The target is the double-stranded RNA-binding (DRBM) domain of ribonuclease 3 from Borreliella afzelii. The site on it spans a helix near the end of the domain and the strand running alongside, with part of another helix at one edge. It offers a nonpolar patch bordered by charged side chains.

Target sequence: DYKSLLQEYVQKKYKISPNYKLDKEIGPDHDKVFCVELYVGEKFISNGKGKSKKEAEMRAAEVALKAMED

Starting design, a 93-residue helical minibinder: SDERSMQKILSMAVQVMGNGLESGESDAQIVKDVHKSFKELVEEDPGVAALVEKIRSSGKYAPAIQKFIDKVTDEGAGLSVAEIKAFTKAVLA

This is the structural model for those sequences.
């Protein structure tokens, strides 16, 4: 679970938790795309998109973790 | 503000590099995409353009930030994925 992995990474390294904010919903009701912003502290880190808020959050977390890990 | 402009550069780098790494792109392709996206960001956002010029003319920014900005503005400078990662770590510190 990328959200859990990112939380562990960020808490260990920076002593803070990631925070997700719903930015917008795009498209028709039956095919809606959720756009989520990921913050670490007050710093905006990445975006994610998905068919649900949770999927969008997982996508944002995956991108951030891939960019941050060694 | 300079802080907001720096966060735009950070999020561009994280998004482009993170997507590339997730997709299995080569380092060379990731670097090429970062160059392209950085150029577009500077062209579209005067605040980012101003911050980039301030960083390049100043010696007061963390070495990893200074190096990334210098190299990302010059496609021939040999920017590496490791340097992009060092940049993200320096901004988050």
């Amino acid at each position: 679970d990328y959200k859990s992995l990112l939380q562990e990474y960020v808490q260990k390294k920076y002593k803070i938790s990631p925070n997700y904010k719903l930015d917008k919903e795009i498209g028709p009701d039956h095919d809606k795309v959720f756009c989520v912003e990921l913050y670490v502290g007050e710093k905006f880190i990445s975006n994610g998109k998905g068919k649900s808020k949770k999927e969008a959050e997982m996508r944002a977390a995956e991108v951030a973790l891939k960019a941050m890990e060694d | 503000s300079d802080e907001r402009s720096m966060q735009k550069i950070l999020s561009m780098a994280v998004q482009v590099m993170g997507n590339g790494l997730e997709s299995g792109e080569s380092d060379a392709q990731i670097v090429k995409d970062v160059h392209k996206s950085f150029k577009e960001l500077v062209e579209e956002d005067p605040g980012v353009a101003a911050l980039v010029e301030k960083i390049r003319s100043s010696g007061k920014y963390a070495p990893a930030i200074q190096k990334f900005i210098d190299k990302v503005t010059d496609e021939g400078a040999g920017l590496s994925v490791a340097e992009i990662k060092a940049f993200t770590k320096a901004v988050l510190a």

Every gain, loss and tie below, like every structure, was computed rather than measured.

The binder began with its first and fifth helices against the target. On the first, L10, V14 and M17 covered the target's I45 and A67, while Q7, S11 and Q15 followed the strand from K43 to N47. On the fifth, L92 nestled among the target's Y14, K43, I45 and M68, and K85 and K89 reached its tail at E69 and D70. Each step made one or more swaps in the current lead, the best binder design up to that point, and was judged against it.

Step 1 combined Q15->W with G18->E and ranked far worse. The variant could not be placed on the target with confidence. Beforehand, the binder's Q15 had hydrogen-bonded to the backbone of target N47, and G18 had grazed the target's V63, K66 and A67. Losing that bond or forcing a charge against the target helix could each have hurt.

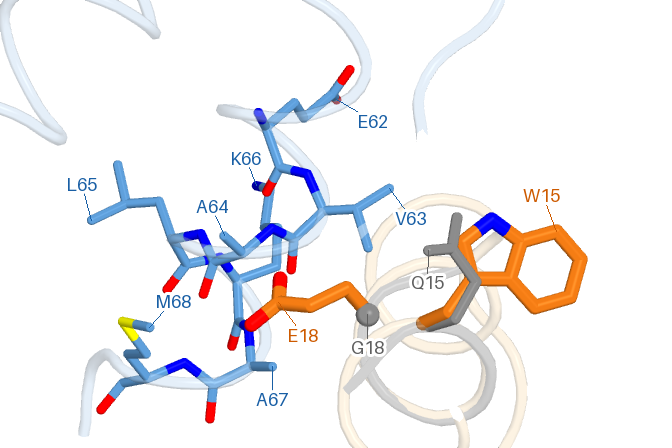
Q15->W and G18->E, overlaid on the earlier pose near target V63, K66 and A67, with old side chains in gray, new ones in orange and target residues in blue. These views use one predicted model apiece and draw its polar contacts as dashes; only those that persist from model to model count as bonds in the text.

Step 2 made a single swap, E22->I, which ranked far better. The glutamate, on the binder's first helix, had sat against the target's E62, putting two negative charges together. Isoleucine kept that neighbor and also lay against target V63 and K66. It probably helped both by removing the repulsion and by covering the valine and the carbon stems of the charged residues. This variant became the current lead.

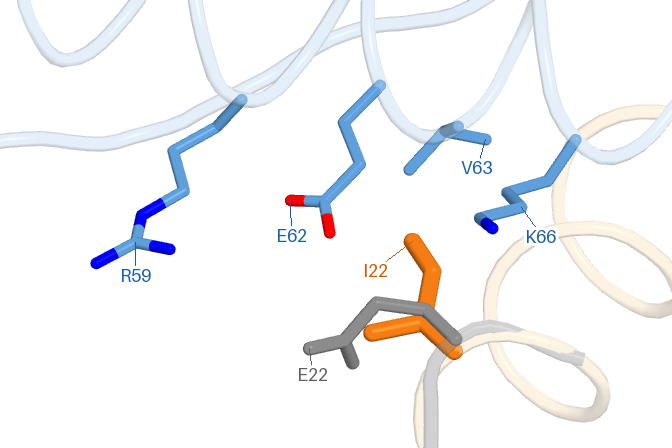
E22->I beside target R59, E62, V63 and K66.

In step 3, Q7->A and M17->W gave a design that ranked far worse. The binder's Q7 had rested on target K43 and bonded to the backbone of E42, whereas alanine only brushed F44. Tryptophan met the same target residue that methionine had, A67. The cost may have come from a looser hold on the strand, excess bulk at position 17, or both.

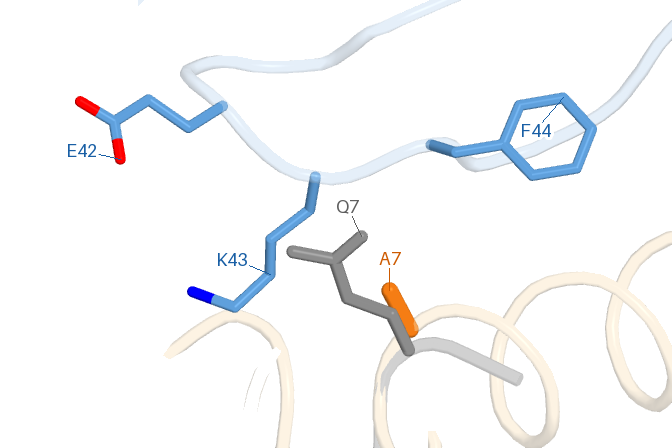
Q7->A with target E42, K43 and F44.

S11->L and L92->Y, in step 4, also ranked far worse. Leucine 11 stayed on target F44 but traded I45 for S46. Tyrosine 92 added hydrogen bonds with the target's V40 and K43 while losing touch with M68. A large ring with a polar tip may fit that nonpolar cluster poorly, though the swap at 11 could equally be responsible.

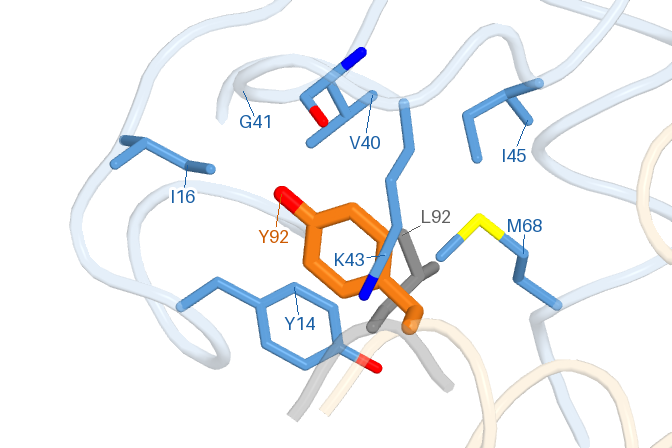
L92->Y among target Y14, V40, K43, I45 and M68.

Step 5 tried Q7->E with K85->Q, and the pair ranked far worse. Glutamate still leaned on target K43, but it cannot donate a hydrogen bond, and the link to E42's backbone disappeared. The binder's K85 had touched target A67 and bonded to the backbones of K66 and E69; glutamine kept only the E69 bond. Either loss might explain the drop.

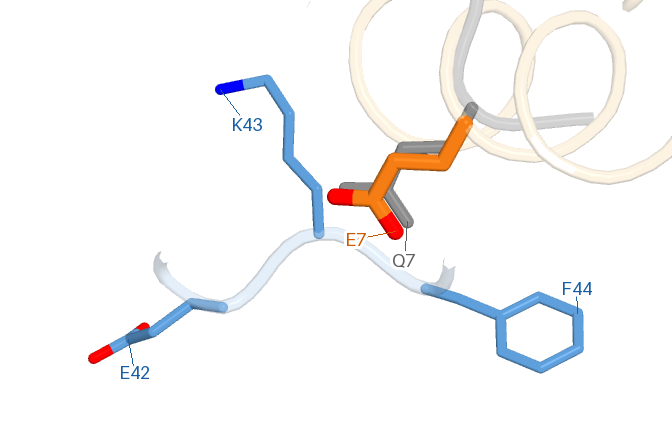
Q7->E next to target E42, K43 and F44.

With Q15->R and K85->R, step 6 ranked far worse. Arginine 15 stayed against target S46 but gave up the bond to N47's backbone. Arginine 85 preserved lysine's hydrogen bonds and added one to the backbone of target A67. Suspicion therefore falls on position 15, although neither swap was tested alone.

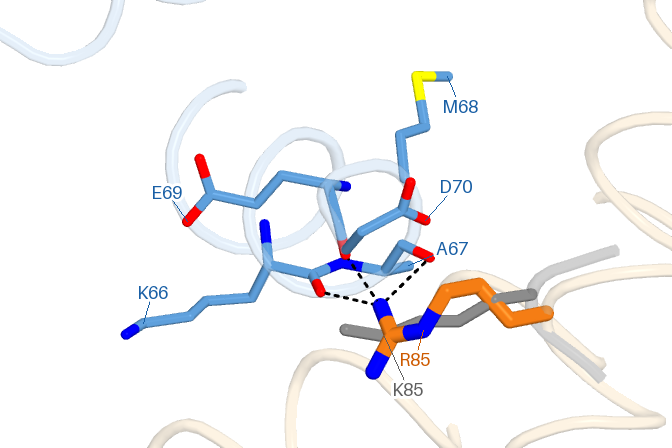
K85->R alongside target K66 through D70.

Step 7 brought Q7->T and N19->E, and it ranked better. Threonine gave up glutamine's bond to target E42 but lay against both K43 and F44, where its small, branched side chain may fit well. Glutamate 19, like the asparagine before it, only skimmed target V63, and the binder's L92 slipped off K43 and I45. These contacts do not clearly account for the gain. Both swaps were carried forward.

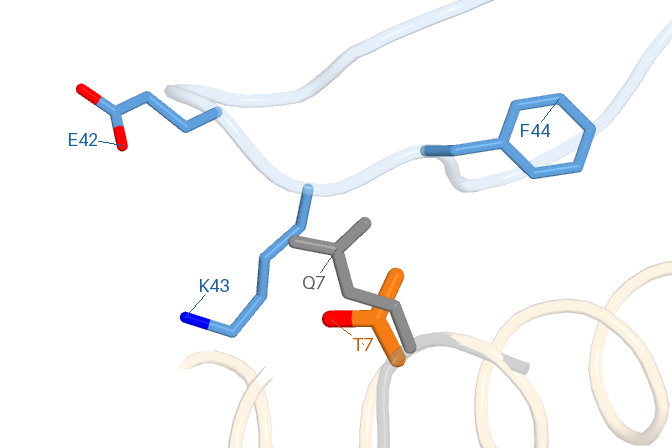
Q7->T with target E42, K43 and F44.

The trio in step 8, M17->V, A62->P and K89->R, ranked better too. Valine kept the contact with target A67, and the proline sat in a binder loop with no lasting target contact. Arginine, like lysine, formed a salt bridge with target D70 while lying near the positive K13. It also rested on target M68 and bonded to that residue's backbone, and its own backbone bonded to Y14. Elsewhere, the binder's V14 gained the target's V63 and A64, and E19 paired with target R59. No single swap can take the credit, and all three joined the current lead.

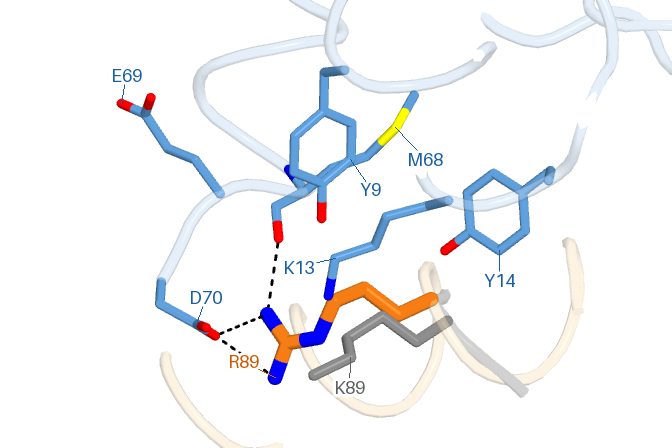
K89->R near target K13, Y14, M68 and D70.

Step 9, V14->F with L92->T, ranked far worse. The binder's V14 had fitted among target I45, V63, A64 and A67; phenylalanine reached M68 but lost V63 and A64. Threonine 92 kept target Y14 but surrendered leucine's contacts with V40, I45 and M68. Enlarging one nonpolar anchor while shrinking the other probably spoiled the fit.

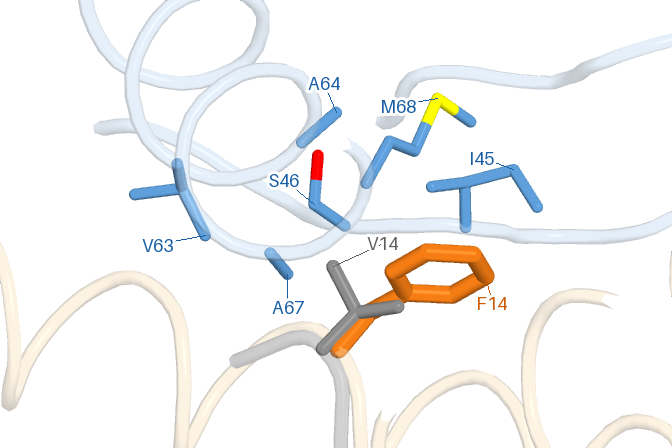
V14->F among target I45, V63, A64, A67 and M68.

On its own in step 10, I22->W ranked far worse. Tryptophan still met the target's R59, E62 and K66 but no longer V63. The binder's E19 also lost its salt bridge, and L92 parted from target I45. Being hydrophobic seems insufficient here, since the broad ring may not settle where isoleucine did.

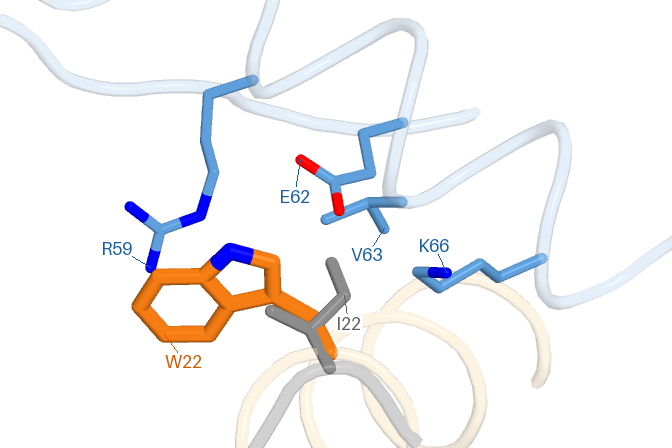
I22->W beside target R59, E62, V63 and K66.

Step 11 introduced G18->Y, T88->Y and R89->E, and the result ranked far worse. No reliable binding pose emerged. The tyrosines replaced small residues next to target A67, whose backbone T88 had bonded to, so crowding is plausible. Glutamate 89 would also put a negative charge where arginine had paired with target D70.

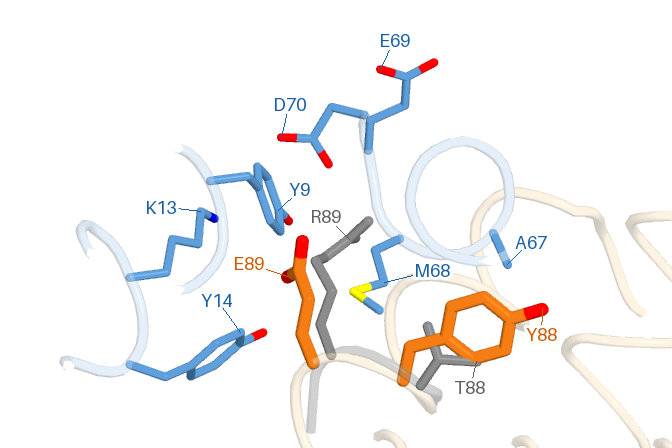
R89->E and T88->Y, overlaid on the earlier pose near target K13, Y14, A67, M68 and D70.

T88->I, in step 12, ranked about the same. Threonine's hydrogen bond to the backbone of target A67 gave way to nonpolar contact with the same residue, apparently a fair exchange. The salt bridge between binder E19 and target R59 vanished too, suggesting that it was not essential. The current lead kept T88.

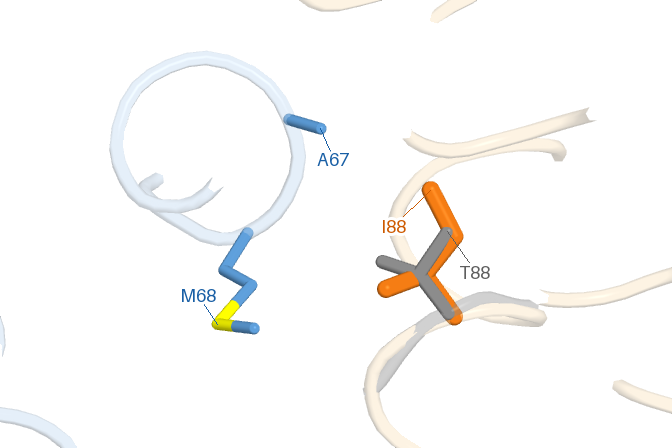
T88->I next to target A67 and M68.

Step 13 tested R89->H, which ranked roughly level with the current lead. Histidine gave up arginine's links to target D70 and M68, instead lying against K13 and Y14 and hydrogen-bonding to the tyrosine. This edge of the site seems to accept more than one arrangement. R89 stayed.

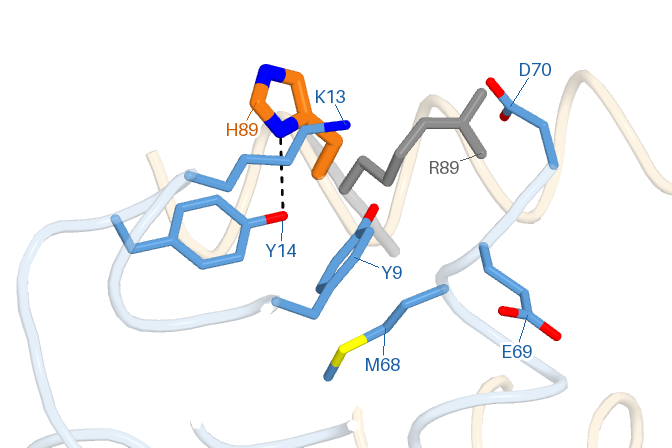
R89->H near target K13, Y14, M68 and D70.

In step 14, I22->K and D74->N ranked far worse, leaving the binder's placement uncertain. Lysine would bring a positive charge to where isoleucine had touched the target's positive R59 and K66. That is the likelier cause, since D74 sat in a binder loop without persistent target contact, but an effect on the binder's own fold is also possible.

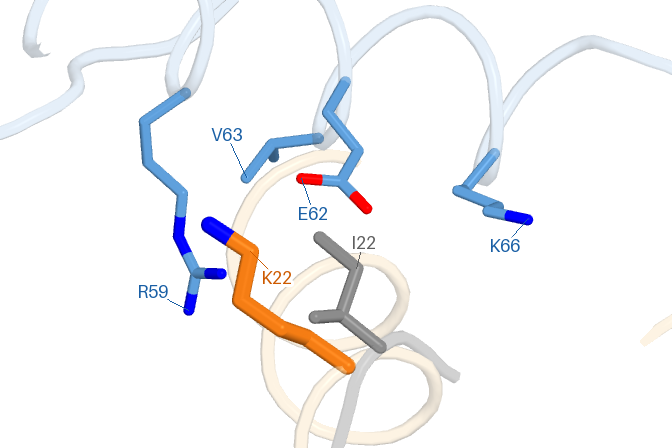
I22->K, overlaid on the earlier pose beside target R59, E62, V63 and K66.

Step 15 changed the binder's far end with V91->W and A93->L, and it ranked worse. Both positions had been only glancing contacts. Tryptophan now engaged target K43 and leucine rested on Y14, but the binder's V14 lost target A64 and T88 lost its bond to A67. Extra contact at the rim may have come at the expense of the center.

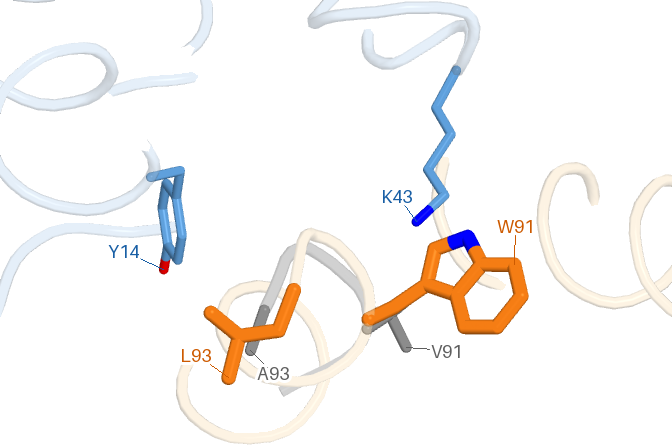
V91->W and A93->L with target Y14 and K43.

V14->W, G18->E and L21->E made up step 16, which ranked far worse. There was no trustworthy pose to inspect. Tryptophan may have overfilled valine's niche between target I45 and the helix, and the glutamates put charge on a largely nonpolar binder face, including where L21 had leaned on target K66.

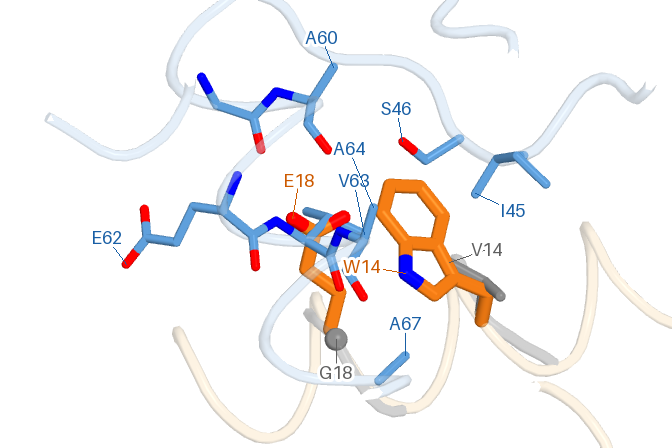
V14->W and G18->E, overlaid on the earlier pose near target I45, E62, V63, A64 and A67.

Step 17 combined E19->R, I22->F and K85->I and ranked far worse, again without a dependable pose. Arginine would face the target's R59 with a like charge, phenylalanine would put a ring in isoleucine's place, and isoleucine 85 could not make lysine's hydrogen bonds to the target backbone. Any of these may have contributed.

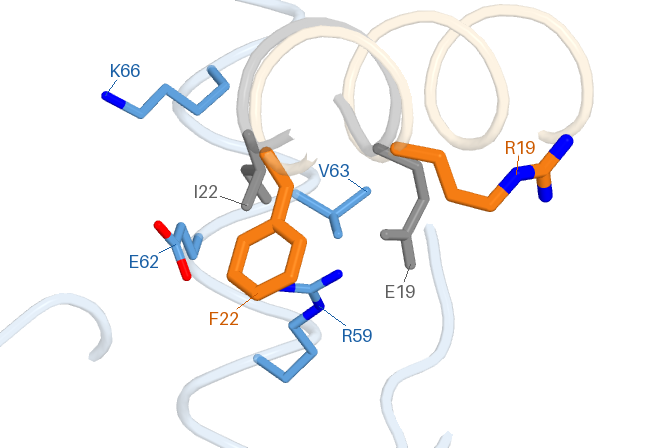
I22->F and E19->R, overlaid on the earlier pose beside target R59, E62, V63 and K66.

The best design overall was the one from step 8, carrying Q7->T, M17->V, N19->E, E22->I, A62->P and K89->R. It ranked far better than the start, and its interface was predicted with confidence.

Final sequence: SDERSMTKILSMAVQVVGEGLISGESDAQIVKDVHKSFKELVEEDPGVAALVEKIRSSGKYPPAIQKFIDKVTDEGAGLSVAEIKAFTRAVLA

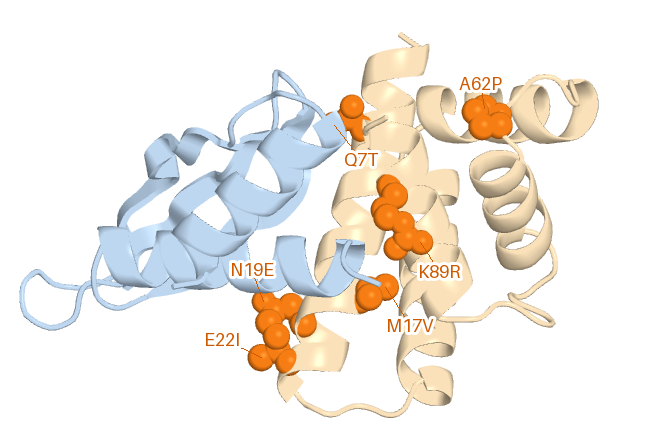
The final complex, with the target in pale blue, the binder in pale orange and side chains that differ from the start as orange spheres.

For this target, the predictions favor modestly sized aliphatic side chains over the nonpolar patch: binder L10, V14, V17 and L92 covering the target's I45, A67 and M68. The clearest single preference is isoleucine at binder position 22, against target V63 and its charged neighbors. It far outranked glutamate and tryptophan, and variants containing lysine or phenylalanine there also fared poorly.

Around that center, the favored designs hold the target's backbone with hydrogen-bond donors, binder Q15 to N47 and binder K85 to K66 and E69. They also place threonine 7 on the strand and glutamate 19 near target R59, and keep glycine at 18, though all this evidence comes from combined swaps. There is more freedom at binder position 88, which took threonine or isoleucine, and at 89, which took arginine or histidine.

The predictions argue against large rings at binder positions 14, 17, 18, 22 and 92, against placing like charges face to face, and against giving up the hydrogen bonds from 15 and 85. Across these variants, a side chain that suited its spot seemed to count for more than one that simply added contact.